# Fitting a nanobody to a LytR/AlgR response regulator

A lone tryptophan at the end of a helix marks this site on the target, a LytR/AlgR family response regulator transcription factor from Lysinibacillus. The structures and binding outcomes described here are computed, so experiments might tell a different story.

Target sequence: MFFILIRTILLDDEPLALISMEKHLQKFDRFEVIKTFTSVKDLLKEGPSLDFQVAFLDIEMKSMNGLDIAVLLKSWNESIYIVLLQPTETVLFKPLNYIQ

Starting nanobody: EVQLVESGGGVVQPGGSLRLSCAASGFISYTGGMYWYRQAAGIERELIAAIFLNGRTNYVDSVKGRFTISRDNSENTMYLQMNSLRAEDTGLYYCARLDFRVDDSTGRFSHFASWGQGTLVTVSS

Modelled complex:
Amino acid sequence: MFFILIRTILLDDEPLALISMEKHLQKFDRFEVIKTFTSVKDLLKEGPSLDFQVAFLDIEMKSMNGLDIAVLLKSWNESIYIVLLQPTETVLFKPLNYIQ
Amino acid sequence: EVQLVESGGGVVQPGGSLRLSCAASGFISYTGGMYWYRQAAGIERELIAAIFLNGRTNYVDSVKGRFTISRDNSENTMYLQMNSLRAEDTGLYYCARLDFRVDDSTGRFSHFASWGQGTLVTVSS
């Protein structure tokens, strides 16, 4: 019997944080981490061709603001589920209905 | 800098059709979604249609089934086909585009919106 896996990407400019996050997600058999990114440049090149349903983003990154990345991902596919991570809480990204 | 120019507005009778165009020019970093907004006199600008990079579309209920947003695969032109026009569709129609930039000197990633000047649609008998 095959489980339907949730295709997932992780984005954080700290490689050790990605390793830790992927390790945590492995506890929940339903997530398949198909790609991790430390760079917005690589995300822009490879991301549009990826078929994924969920993205985990660090909200405060040195070179890539998690909120800007969330706006980017939603502009590609409005159905992507985005989890924004902060030091003290996890925040679900609301759909963006307006350009500002 | 990115510039958007709308065209195709005009005067049309109720039940008529118009096709709006939105042409983009200038420096382009990375493109996101494209949008149509409209503004009737004395009212806030409202989002009416969106097309996403994956080709999916969304519409507000008041235009659903009557308006169709589309995009040329060359990515420089977006369209709004407006059918079964009503008096309440009268207003200034703006195209907008969501764009992204990586700053060459700092590597900083950011998003910004570009807007056109608007094209006037008048539906009157």

Residues are numbered sequentially along each chain, not by an antibody scheme. The tryptophan is target W76, which adjoins a hydrophobic surface formed by V40, L44, I69, V71 and L72. Each variant is made from, and compared with, the best design so far, called the working design.

## CDR3 against the helices

Problem: What does F109L do in the nanobody's CDR3?

Solution: It is predicted to boost binding. Phenylalanine lies against target V40, L44, D68, I69 and L72, and leucine keeps all but L44. The smaller hydrophobic side chain may fit more comfortably between the helices. F109L enters the working design.

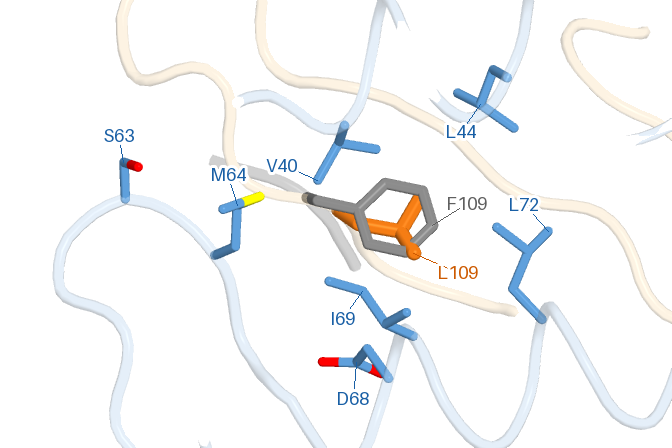
F109L beside target V40, L44, D68, I69 and L72, with the old side chain gray, the new one orange and target residues blue. Here and below, any dashes link polar atoms that lie close in one sampled model; the text follows the consensus of the predictions, so the two can differ.

Problem: How does H111F, further along CDR3, fare?

Solution: Predicted binding is much weaker, so H111 stays. Histidine hydrogen-bonds to target D68 and rests against V71, whereas the variant has no reliable placement. Phenylalanine's ring cannot form that bond, a likely reason for the loss.

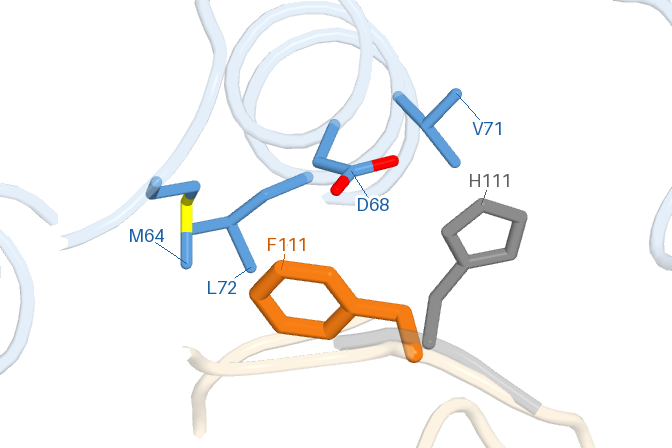
H111F near target D68, V71 and L72.

## CDR2 and CDR3 across the site

Problem: Does F52Y, which adds a hydroxyl in CDR2, matter?

Solution: The replacement is predicted to be tolerated, with no clear gain, and is not kept. Either ring contacts target S75 and E78, and the hydroxyl appears to add little.

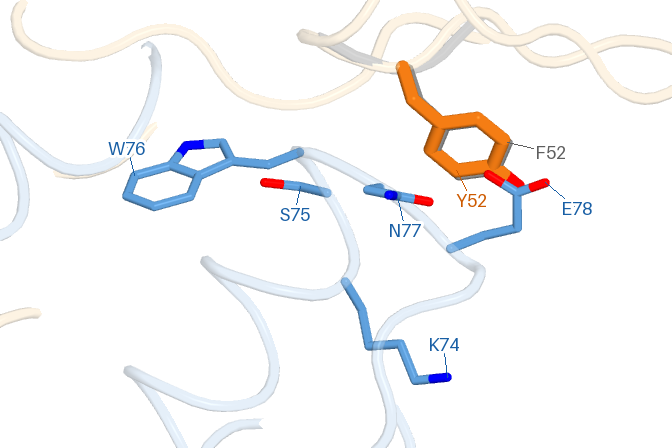
F52Y beside target S75, W76 and E78.

Problem: What happens when F52Y and H111F come together?

Solution: This variant is expected to be a weaker binder and is dropped. Binder Y52 still meets target S75 and E78. Binder F111 touches target D68 and V71 but lacks histidine's hydrogen bond, again suggesting that this bond matters.

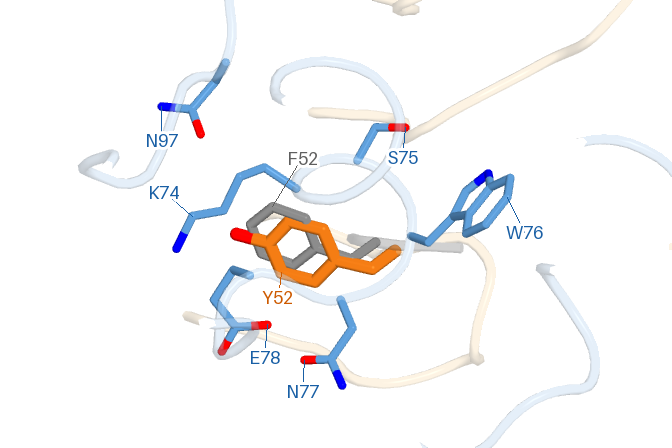
F52Y in the paired variant, near target S75, W76 and E78.

Problem: What follows from G107D in CDR3?

Solution: Predicted binding is about unchanged, and G107 remains. Glycine only grazes target V40 and S63, while aspartate hydrogen-bonds to the V40 backbone. The cost of drawing a charge out of water may offset the new bond.

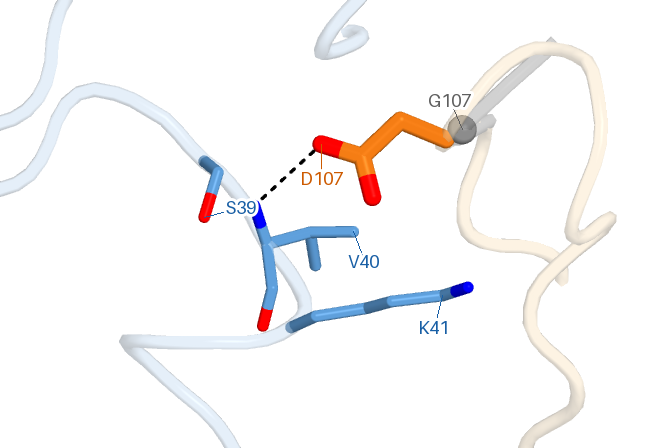
G107D beside target S39, V40 and K41.

Problem: How does N58Y in CDR2 affect the design?

Solution: It is predicted to weaken binding sharply and is discarded. Asparagine hydrogen-bonds to target E78; with tyrosine, the complex cannot be modelled confidently. The long aromatic side chain probably cannot reproduce the short amide's geometry.

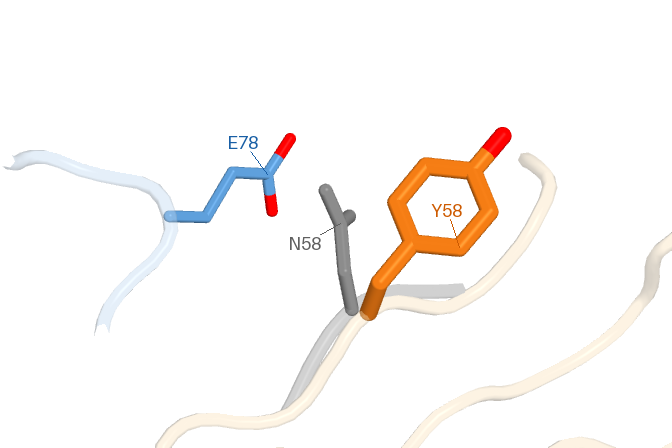
N58Y overlaid on the earlier design's pose, beside target E78.

Problem: What does pairing F52Y with CDR3's L109V do?

Solution: The pair is predicted to be very damaging, and neither replacement is kept. Binder F52 had contacted target S75 and E78, and binder L109 target V40, D68, I69 and L72, but now no dependable arrangement emerges. Since F52Y alone changes little, valine is the likelier cause, perhaps being too short to fill the space.

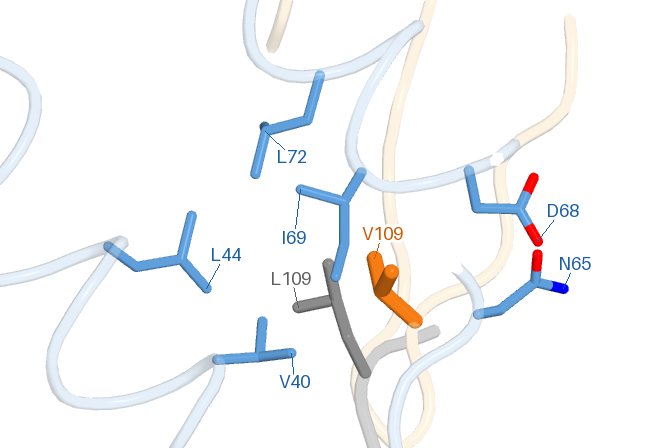
L109V among target V40, D68, I69 and L72.

Problem: What is the effect of F100I in CDR3?

Solution: A far weaker binder is expected, so F100 stays. Its ring covers target V71, L72 and S75, and the variant's placement is uncertain. Isoleucine is also hydrophobic, but may lack the breadth to span this helix face.

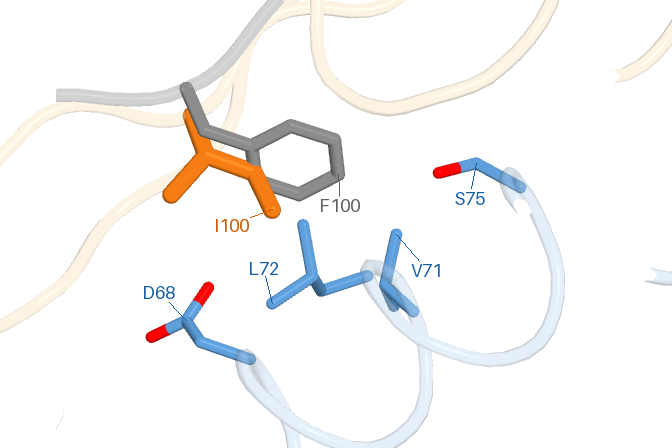
F100I overlaid on the earlier design's pose, near target V71, L72 and S75.

Problem: How does F52M in CDR2 compare?

Solution: It is predicted to diminish binding and is set aside. Methionine retains target S75 but loses E78. Nearby, binder N54 stops nestling against target W76 and N77, and its backbone-to-backbone hydrogen bond with W76 gives way to a different bond to that backbone. An aromatic ring at binder position 52 may help seat the whole loop.

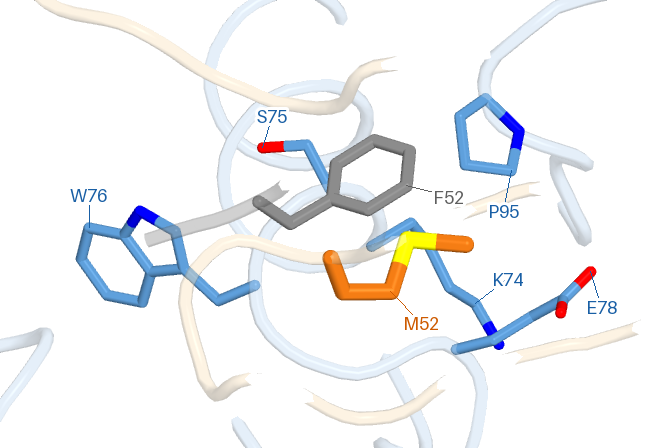
F52M near target S75, W76 and E78.

## CDR1 and its neighbouring loops

Problem: What does G33Y do in CDR1?

Solution: Predicted binding is weaker, and the working design is unchanged. Glycine scarcely reaches target S75, while tyrosine contacts S75 and L96. The added contacts do not explain the loss, though the large ring may crowd the interface.

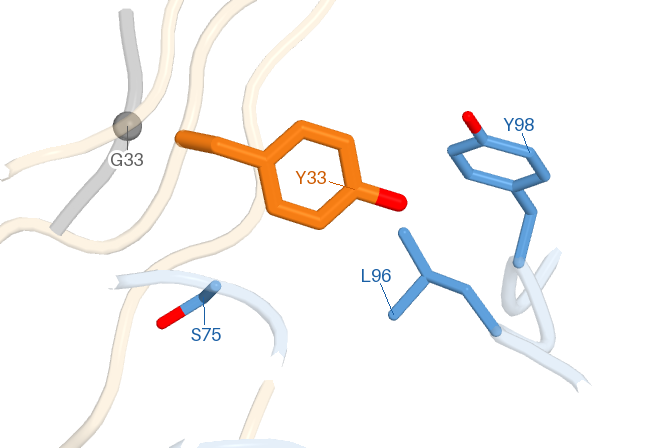
G33Y near target S75, L96 and Y98.

Problem: How do R56K in CDR2 and V102L in CDR3 fare together?

Solution: They are predicted to strengthen binding, and both are carried forward. Binder K56 has no lasting target contact, giving up arginine's hydrogen bond to target S79. Binder L102 keeps valine's contact with target K41 and also reaches V40 and L44. Wider hydrophobic coverage is a plausible explanation, but neither replacement is tested alone.

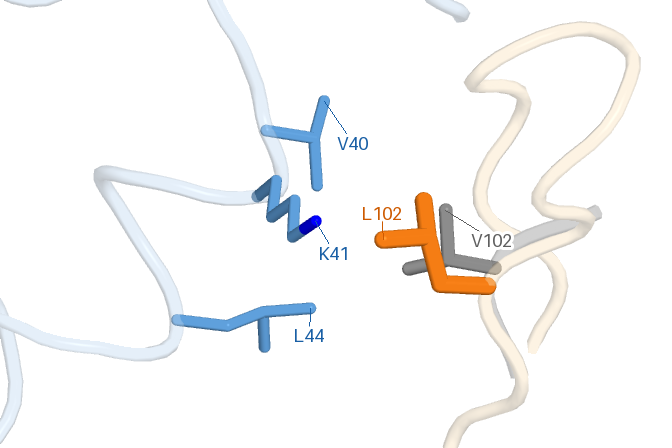
V102L beside target V40, K41 and L44.

## The helical face from target V40 to S75

Problem: What happens with L109R in CDR3?

Solution: Predicted binding is far weaker, so L109 remains. Leucine sits among target V40, D68, I69 and L72, while the arginine variant finds no convincing position. Even with acidic D68 nearby, a long charged side chain probably suits this largely nonpolar patch poorly.

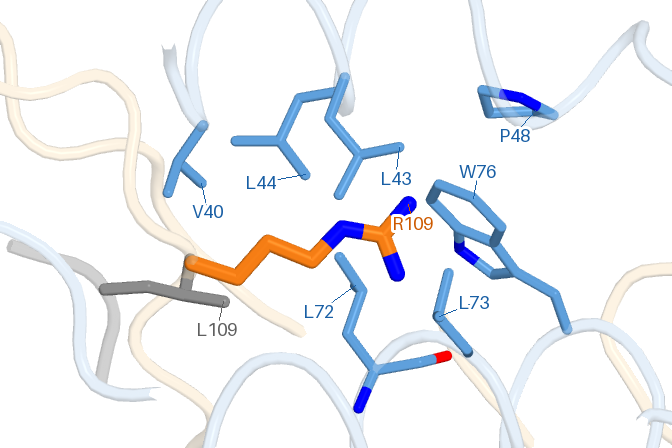
L109R overlaid on the earlier design's pose, near target V40, L44, L72 and W76.

Problem: What comes of combining L109F and H111F in CDR3?

Solution: The combination is predicted to diminish binding greatly and is dropped. It replaces both the leucine between the target helices and the histidine bonded to target D68, leaving no trustworthy model of the new contacts. Earlier comparisons disfavor phenylalanine at each position, so both may contribute.

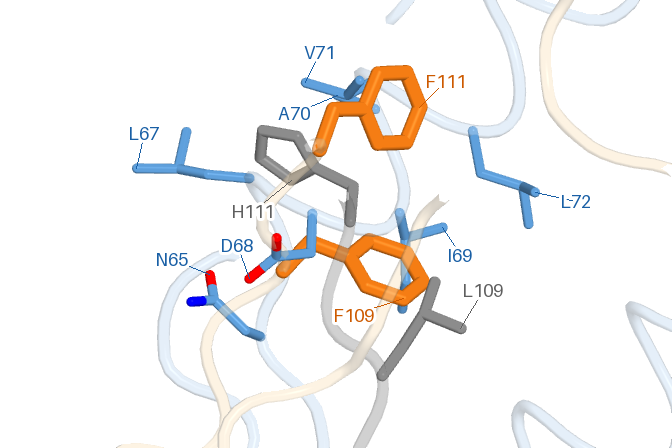
L109F and H111F overlaid on the earlier design's pose, near target D68, I69, V71 and L72.

Problem: What does G33A do in CDR1?

Solution: It is predicted to be advantageous and joins the working design. Alanine turns glycine's glancing touch on target S75 into close contact. Taken with the tyrosine result, this suggests a small gap suited to a methyl group.

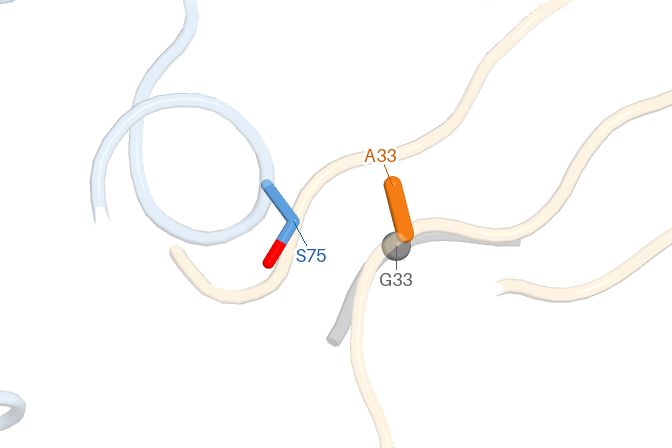
G33A beside target S75.

Problem: How do L98I and L102F, both in CDR3, act together?

Solution: Predicted binding stays about level, and neither is adopted. Binder residue 98 shifts from target V71 to I99, while binder F102 meets target V40, K41 and L44 as leucine does. Binder D104 gains a salt bridge to target K41, and binder L109 reaches target L44. Gains and losses may cancel, but their separate effects are unknown.

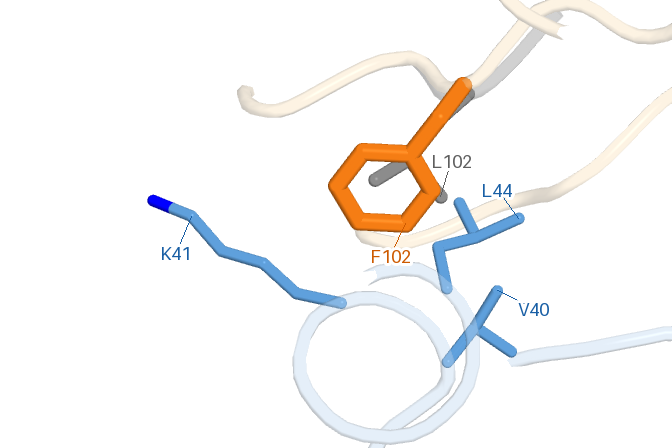
L102F beside target V40, K41 and L44.

Problem: What is the effect of G107L in CDR3?

Solution: It is predicted to weaken binding severely, so G107 stays. Glycine lightly brushes target V40 and S63, and the leucine variant cannot be placed with confidence. Because aspartate is tolerated, glycine itself seems dispensable; leucine's branched, nonpolar bulk may be the difficulty.

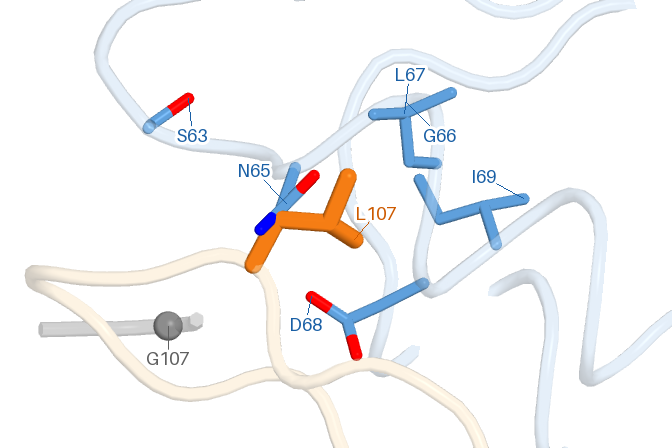
G107L overlaid on the earlier design's pose, near target S63, N65 and D68.

## The whole interface

The best design overall carries G33A, R56K, V102L and F109L. It is expected to be a much stronger binder than the start, and its modelled interface is moderately confident.

Final nanobody: EVQLVESGGGVVQPGGSLRLSCAASGFISYTGAMYWYRQAAGIERELIAAIFLNGKTNYVDSVKGRFTISRDNSENTMYLQMNSLRAEDTGLYYCARLDFRLDDSTGRLSHFASWGQGTLVTVSS

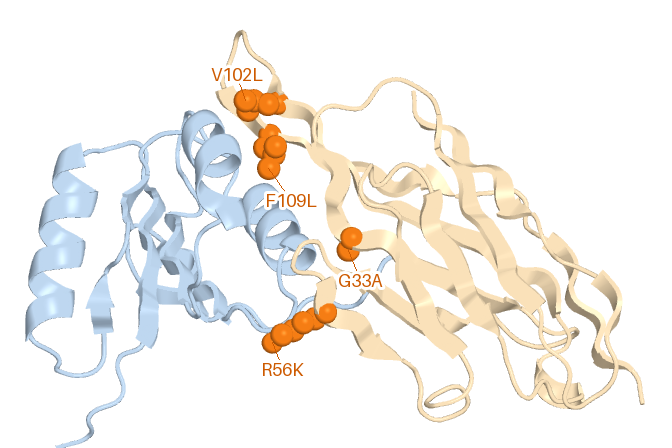
The final complex, with the target pale blue, the binder pale orange and side chains that differ from the start as orange spheres.

The predictions favor a CDR3 that covers the target helices with well-sized hydrophobic side chains: binder F100 over target V71, L72 and S75, binder L109 among target V40, I69 and L72, and binder L102, or possibly phenylalanine, beside target V40, K41 and L44. Around target S75, they favor alanine at binder position 33 and an aromatic ring at 52.

The favored polar anchors are binder H111 with target D68 and binder N58 with target E78, while the backbones of binder L53 and N54 hold the backbone of target W76. In the binder, the predictions argue against phenylalanine at 111, tyrosine at 33 or 58, losing the ring at 52 or 100, leucine at 107, and arginine, phenylalanine or probably valine at 109.